The target, a eukaryotic cysteine proteinase inhibitor: MATLGGISQVDGSANSLEIENLARFAVDEHNKKGNTMLQFKKVTNVKQQVVSGTMYYITLEAMDGDKTKVYEAKVWDKPWMNFKELQDFKVIGDAPAGCTSTA

The starting design, a 66-residue minibinder: SLKGYSKEMQIKFAAVAELEDEAVEYMKKNYPDASEEEYKKNFHAKMEKIFAEKFPEALERHKKAS

A model of the two together, with the target as the first chain:
Amino acid sequence: MATLGGISQVDGSANSLEIENLARFAVDEHNKKGNTMLQFKKVTNVKQQVVSGTMYYITLEAMDGDKTKVYEAKVWDKPWMNFKELQDFKVIGDAPAGCTSTA
Amino acid sequence: SLKGYSKEMQIKFAAVAELEDEAVEYMKKNYPDASEEEYKKNFHAKMEKIFAEKFPEALERHKKAS
């Protein structure tokens, strides 16, 4: 895969609907592959790398049960052939830090 | 990797790769000094056009070769 440039920040307001669709795809694919039931909440950050297509690095929040966690999804997108592939999906934190009372 | 995809999808990927090579050559000739954003935008626009115009024939060629 040829890389045309480094990873760069994406303005979320300019591409929010399209990016949201990719993020929902990532969560759905993760759930299917991992037998989980995360509920997509929102995108908080996006980076991209121009390749043959575009590699998106999407920071998103999703609910795992009653807790909201932060994930990073790596999605390869080729819009001209309606192709999307989840390359990686990992938890990177909790958001926001919960006020969990002690038992 | 194409190994986890159906044979039908592998053929589609091969046909699309042929068209992507054409778009790369177009970009080299018409946008040799493009920024990342300029390259992404114009490559996508060219691929939309090439795919619409040439994908049926490319797909058929790759089906026959498979």

The site included a target loop with an exposed hydrophobic run (P79, W80, M81), flanked by strand residues K78, F83 and E85, and a neighboring hairpin from Q48 to Y56. Binder helix 1 laid F13 and V16 against target M81, while binder E20 hydrogen-bonded to target S52 and W80 and paired with target K78. From helix 2, F43, H44, M47 and F51 covered the hydrophobic loop, and K40 reached the hairpin. Binder Y5, in a loop, hydrogen-bonded to target E85.

All structures and outcomes here were computed, and none was checked by experiment.

## Mutant 1

V16Y+K40H+H44Q+E48K ranked far worse than the parent sequence, here the starting design. Binder K40 had hydrogen-bonded to target Q48 and Y56, while V16 and H44 had rested on the target's hydrophobic loop. The mutant could not be placed reliably, so the loss could not be traced to one substitution.

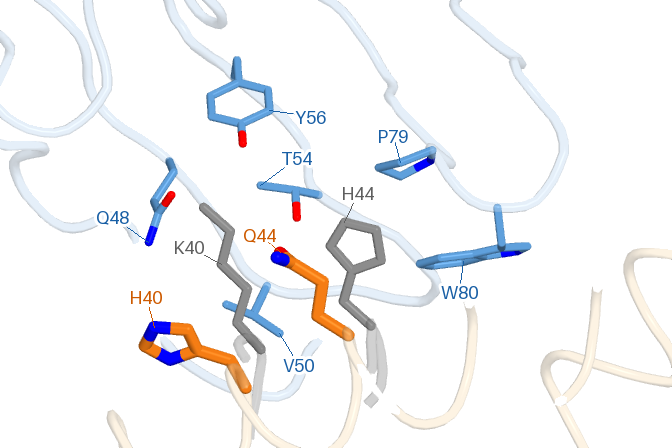
K40H and H44Q overlaid on the parent complex (old side chains gray, new orange), with target residues in blue, including Q48, Y56, P79 and W80. Dashes in these pictures mark polar contacts in a single prediction; the text counts only contacts that most of the models share.

## Mutant 2

D21N+K40A+H44N gave a large predicted loss. Alanine cannot make the hydrogen bonds that K40 had offered the target hairpin, and asparagine replaced a ring lying against target P79 and W80. Binder D21 had no lasting contact. No dependable complex emerged to show which change mattered.

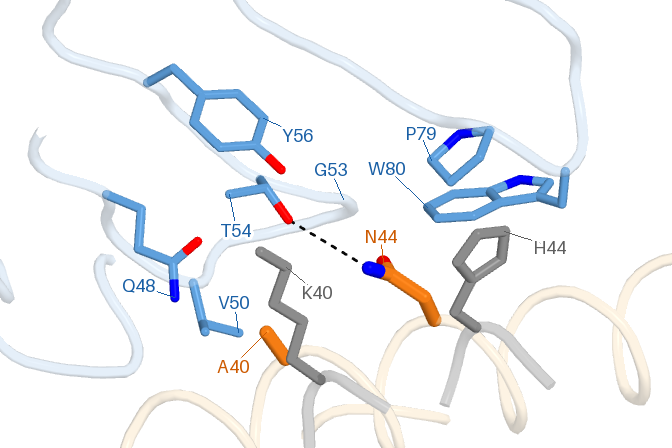
H44N and K40A with target Q48, T54, Y56, P79 and W80.

## Mutant 3

V16Y+H44W+F51M was strongly disfavored by the calculation. All three original side chains had touched the target's P79–M81 loop. Larger rings at binder positions 16 and 44 may have crowded it, although the mutant's placement was too uncertain to confirm this.

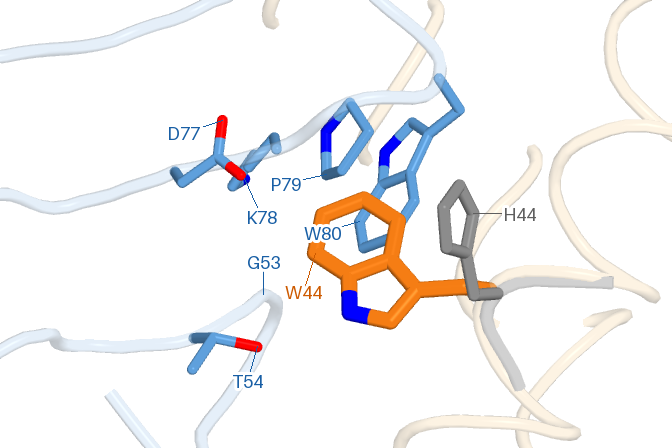
H44W overlaid on the parent complex, near target K78, P79 and W80.

## Mutant 4

For F13M+K40I+M47F, the predicted effect was strongly negative. Binder F13 had lain across target M81 and F83, M47 against target W80, and K40 on the hairpin. The new side chains were all hydrophobic, yet they yielded no trustworthy arrangement, and the cause stayed unresolved.

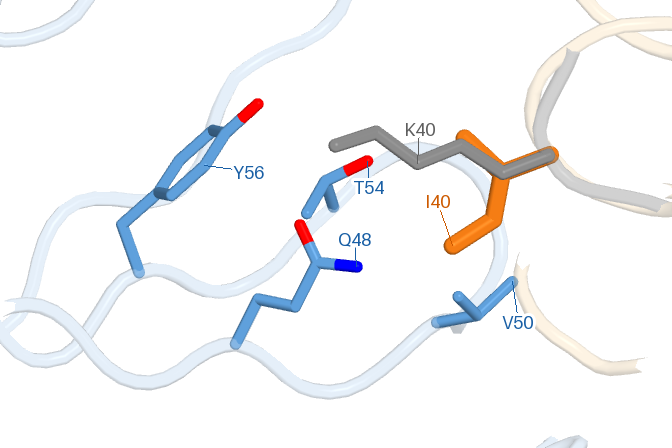
K40I overlaid on the parent complex, with target Q48, V50, T54 and Y56.

## Mutant 5

Y31F+K40N+K46Y+P56Q ranked worse. Of these binder positions, only 40 had steadily touched the target. Asparagine may have been too short to reach target Q48 and Y56, but without a reliable complex, effects of the other substitutions on the binder's fold could not be excluded.

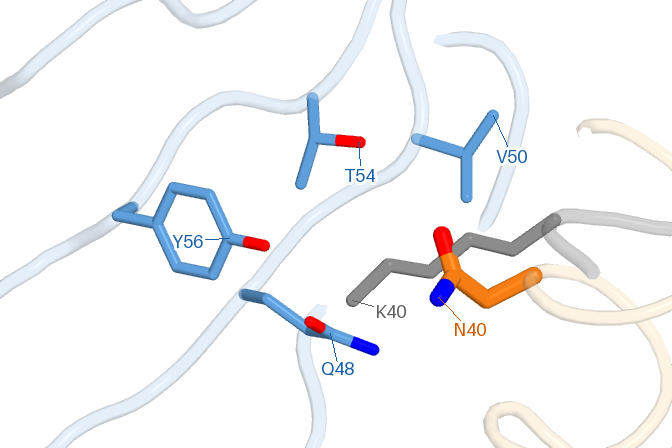
K40N beside target Q48, V50, T54 and Y56.

## Mutant 6

M9Q+A23V+K40H+H62Y was computed to be highly unfavorable. Again K40 was the only replaced residue with persistent contacts, to target Q48, T54 and Y56, and again the binder found no well-defined position. The starting design remained the parent sequence.

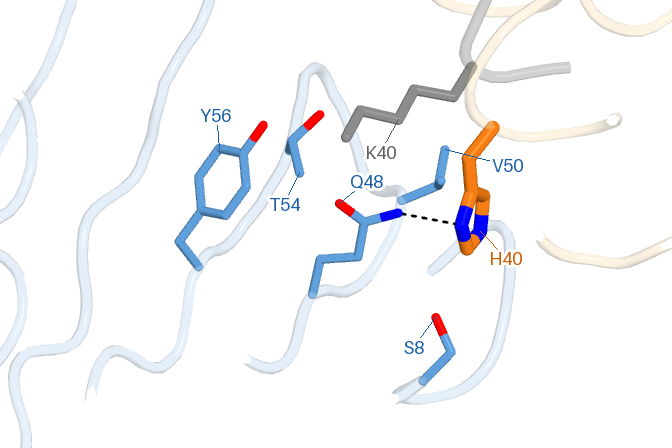
K40H with target S8, Q48, V50, T54 and Y56.

## Mutant 7

V16D+E36Q+E37Q+H44N produced a large predicted gain and became the parent sequence. On helix 1, V16 had only leaned on target M81. D16 kept that contact and added a salt bridge to target K78 and a hydrogen bond to target W80, whose indole NH suits a carboxylate.

On helix 2, E36 had merely grazed the target, whereas Q36 hydrogen-bonded to target S8 and the backbone of G6 and V50. Binder Q37 gained a hydrogen bond to target Q48. An amide can donate hydrogen bonds as well as accept them, which plausibly suited this patch better than glutamate did. Binder N44 retained target W80 but lost P79.

Elsewhere, binder M9 and F13 gained contacts with target F83 and W76, respectively, and E20 lost its hydrogen bond to target W80. No single substitution could be credited.

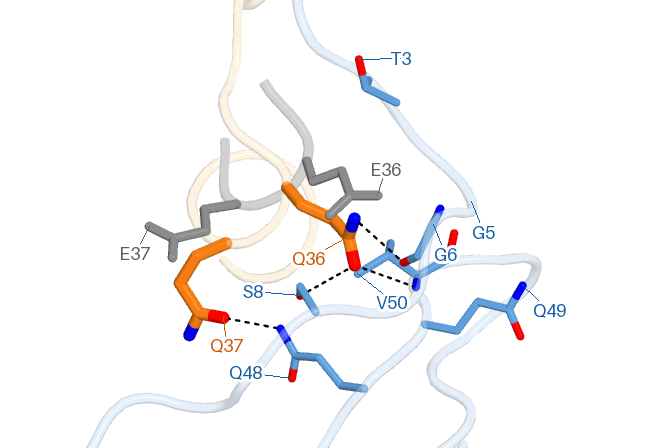
E36Q and E37Q with target G6, S8, Q48 and V50.

## Mutant 8

Q36N+K40V+E48M was favored by the calculation and carried forward. The shorter N36 kept the hydrogen bond to target S8 and touched T3, but lost the backbone bonds. V40 only brushed the target hairpin, so lysine's hydrogen bonds were dispensable in this background. M48 lay against target W80 as E48 had, perhaps giving the ring a more suitable nonpolar neighbor, and binder N44 now reached target P79. With several hydrogen bonds gone, the contacts did not fully explain the gain.

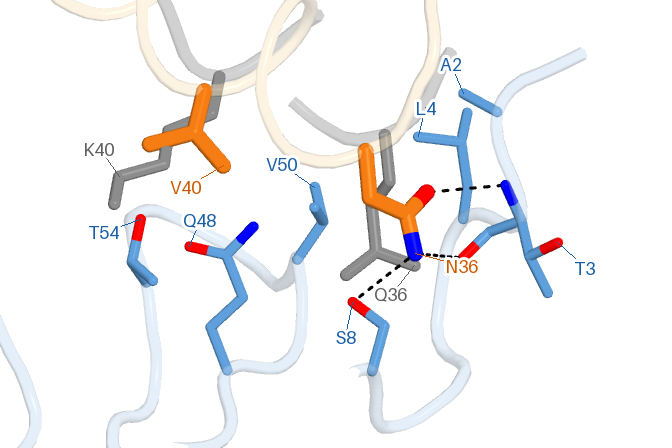
Q36N and K40V with target T3, S8, Q48, V50 and T54.

## Mutant 9

N36E+V40H+N44Q ranked far worse than the new parent sequence. E36 traded the bond to target S8 for one to the G6 backbone, and H40 bonded to target T54. However, Q44 lost target P79, binder E20 and F43 no longer rested on target W80, and binder Y39 left target V50. The new local contacts may have come at the expense of the wider fit.

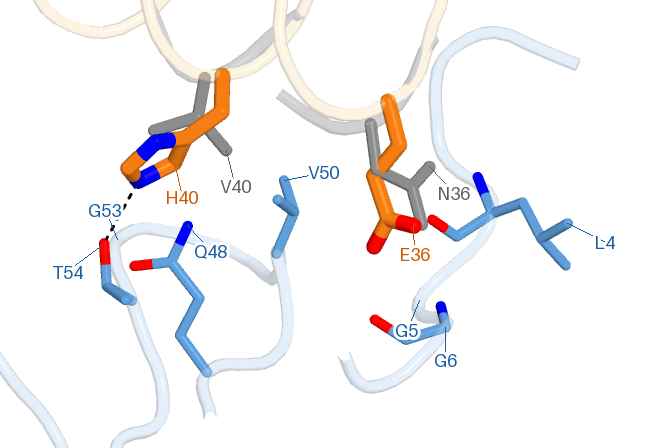
N36E and V40H, with the parent binder overlaid on the mutant complex, near target G6, V50 and T54.

## Mutant 10

The predicted effect of A34I+N36Q+A52P was positive, and all three substitutions entered the parent sequence. One methylene longer than asparagine, Q36 reached the backbone of target G6 and Q48, kept the S8 hydrogen bond and lay against V50. Binder E20 added a bond to the backbone of target G53. Neither I34, in a binder loop, nor P52, in helix 2, held a target contact. Glutamine was thus the most visible explanation, though the other two could have acted through the binder's shape.

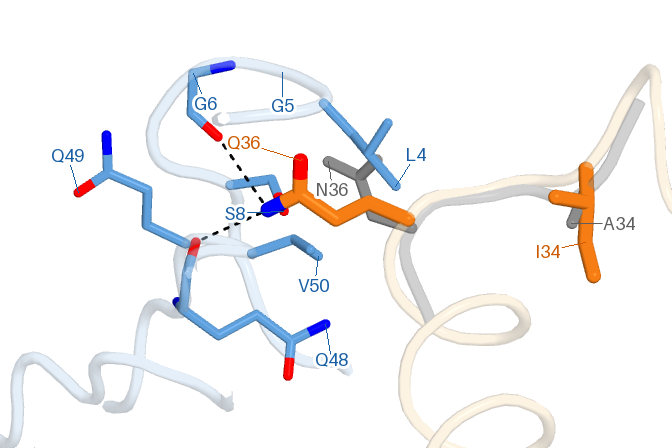
N36Q and A34I with target G6, S8, Q48 and V50.

## Mutant 11

E20V+Q36W+Y39L led to a large predicted loss, and the binder shifted on the target. Valine removed E20's salt bridge to target K78 and its hydrogen bonds to S52 and G53. W36 rested on target S8 without glutamine's bonds, and L39 kept target L4 but lost V50. Polar anchors on both helices had disappeared together.

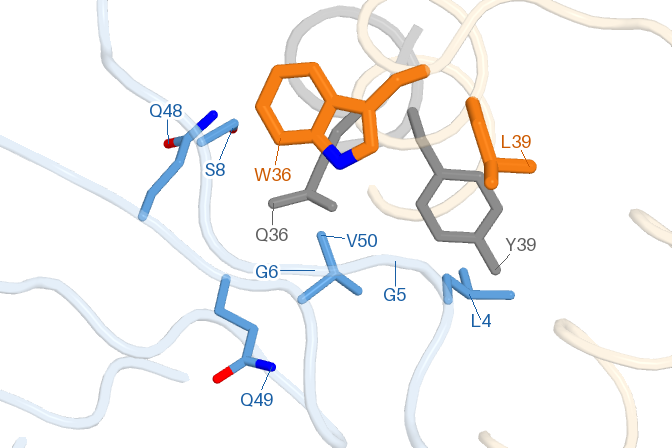
Q36W and Y39L with target L4, G6, S8 and V50.

## Mutant 12

Q36N+Q37M+Y39F+V40A was computed to be very unfavorable. In the parent sequence, Q37 had touched target V10 and hydrogen-bonded to the D11 backbone, and methionine kept neither contact. N36 and A40 only skimmed the target, while F39 held target V50 but lost L4. Asparagine at 36 had been tolerated in mutant 8, so the combined losses probably mattered.

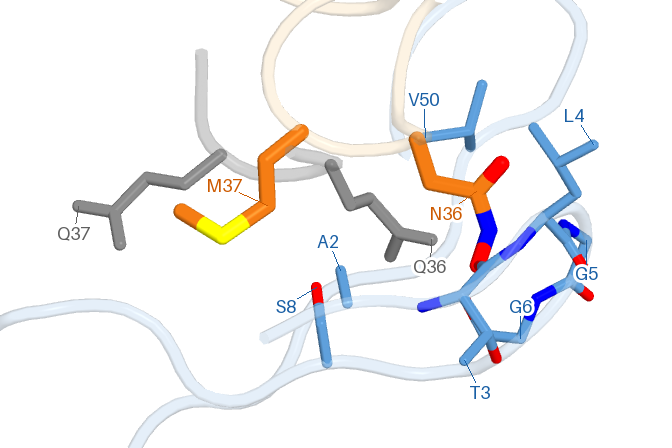
Q36N and Q37M with target L4, G5, G6, S8 and V50.

## Mutant 13

Q36L+Q37K+S66Q ranked much worse. Leucine preserved the nonpolar contact with target V50, but its side chain cannot form hydrogen bonds. K37 found no steady partner, and binder F13 slipped off target M81. Binder position 66 made no lasting contact in either form, which pointed toward the two lost glutamines.

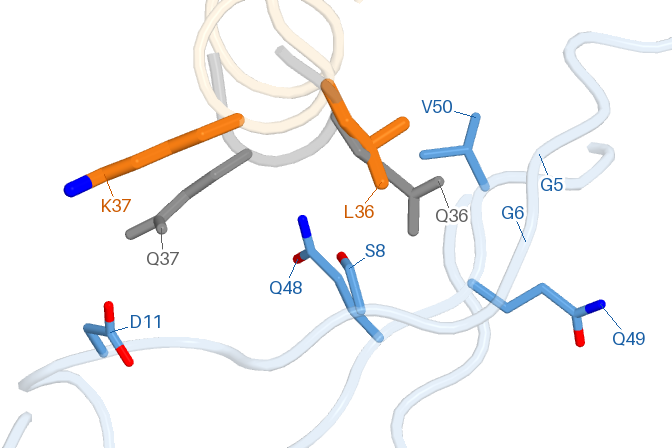
Q36L and Q37K with target G6, S8, D11, Q48 and V50.

## Mutant 14

Y5F+N44V+F51W had a strongly negative predicted effect. Phenylalanine lacks the hydroxyl that Y5 could offer target E85, and the other two substitutions reshaped the surface cradling target P79, W80 and M81. The complex was too poorly defined to separate these effects.

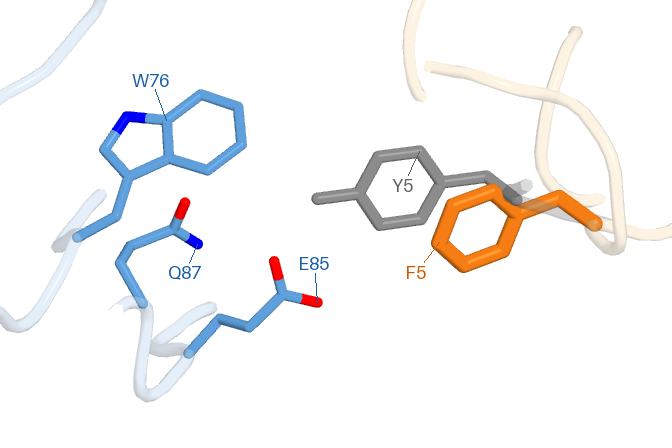
Y5F overlaid on the parent complex, with target W76, E85 and Q87.

## Mutant 15

Y5R+E20Q+Q37Y was heavily disfavored by the calculation. Q20 retained the hydrogen bonds to target S52 and G53 but, being neutral, lost the salt bridge to K78. Y37 touched target D11 without bonding to its backbone. A new salt bridge from R5 to target E85 and a contact between binder V40 and target T54 evidently did not compensate.

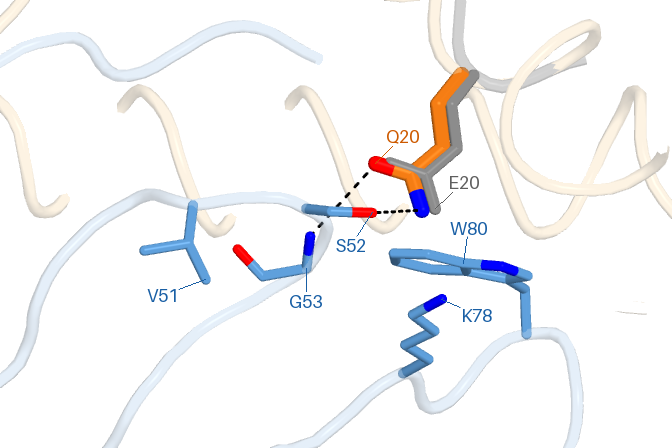
E20Q with target S52, G53, K78 and W80.

## Mutant 16

Q36E+Q37E+V40H brought a large predicted loss. E36 and H40 both touched target V50, but the hydrogen bonds of both glutamines vanished. Binder E20 also lost target G53, and Y39 lost target V50. Glutamate has nearly glutamine's shape, so added charge or the missing amide donors seemed likely causes, although H40 may have contributed.

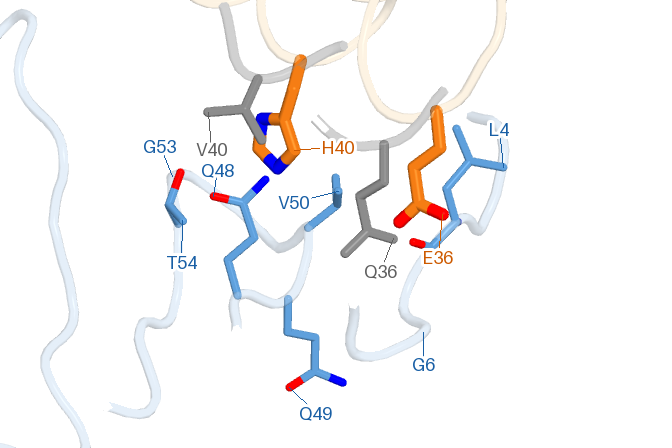
Q36E and V40H with target G6, Q48, V50 and T54.

## Mutant 17

D16A+Q36L+M48E ranked far worse. Alanine gave up D16's bonds to target K78 and W80, and L36 left glutamine's partners for target A2. E48 still lay against target W80. Binder F13 gained contact with target K78, but E20 loosened against target S52 and G53, suggesting that both polar patches had suffered.

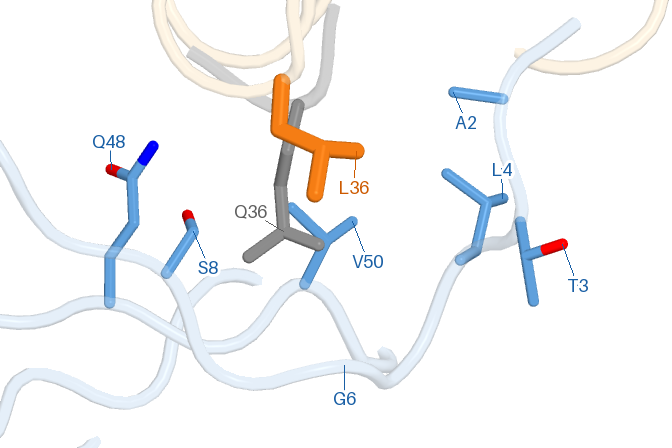
Q36L with target A2, G6, S8, Q48 and V50.

## Mutant 18

Q36I+F43I+F51K was computed to be strongly unfavorable. I36 touched target A2 and Q48 without hydrogen bonds, and I43 no longer reached target W80. K51 bonded to the backbone of target W80 but abandoned M81. New contacts from binder D16 to target W80, and from binder P32 and Y39 to target M1, apparently could not replace an amide and two aromatic rings.

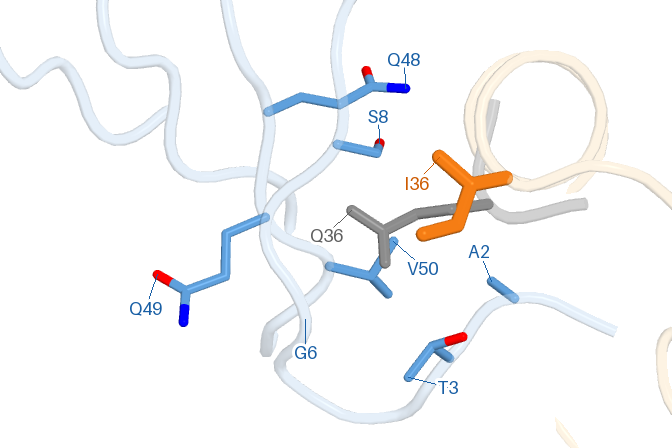
Q36I with target A2, G6, S8, Q48 and V50.

## Final design

Mutant 10 was the best overall and ranked far better than the start: SLKGYSKEMQIKFAADAELEDEAVEYMKKNYPDISQQEYVKNFNAKMMKIFPEKFPEALERHKKAS

It carried V16D+A34I+E36Q+E37Q+K40V+H44N+E48M+A52P, accumulated through mutants 7, 8 and 10.

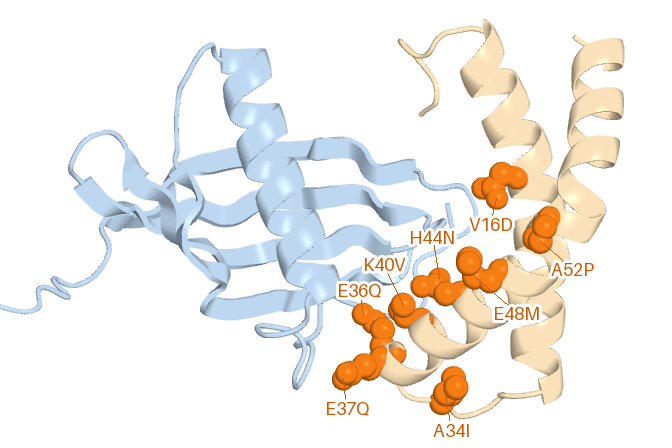
The final complex, with the target pale blue, the binder pale orange and side chains that differ from the start as orange spheres.

## What the predictions favored

The predictions favored a largely hydrophobic cover over the target's W80 loop. Binder F43, M47, M48 and F51, together with the small amide N44, surrounded target W80. Binder F13 spanned target W76, M81 and F83, with M9 also meeting target F83. Beside this cover, the preferred design placed two acids, D16 and E20, against target K78, where they also hydrogen-bonded to the nearby loops. Binder Y5 supplied a hydrogen bond to target E85.

Toward the target's N-terminal segment and hairpin, the calculation preferred neutral amides. Binder Q36 linked target G6, S8 and Q48, and Q37 reached the backbone of target D11, while the ring of Y39 covered target L4 and V50. A lightly contacting valine sufficed at binder position 40 in this background.

Disfavored combinations put acidic or hydrophobic residues at binder positions 36 and 37, removed the charge at 16 or 20, placed histidine at 40, or replaced the aromatic residues facing target W80 and M81. Because substitutions always came in groups, these preferences by position remained inferences about predicted binding.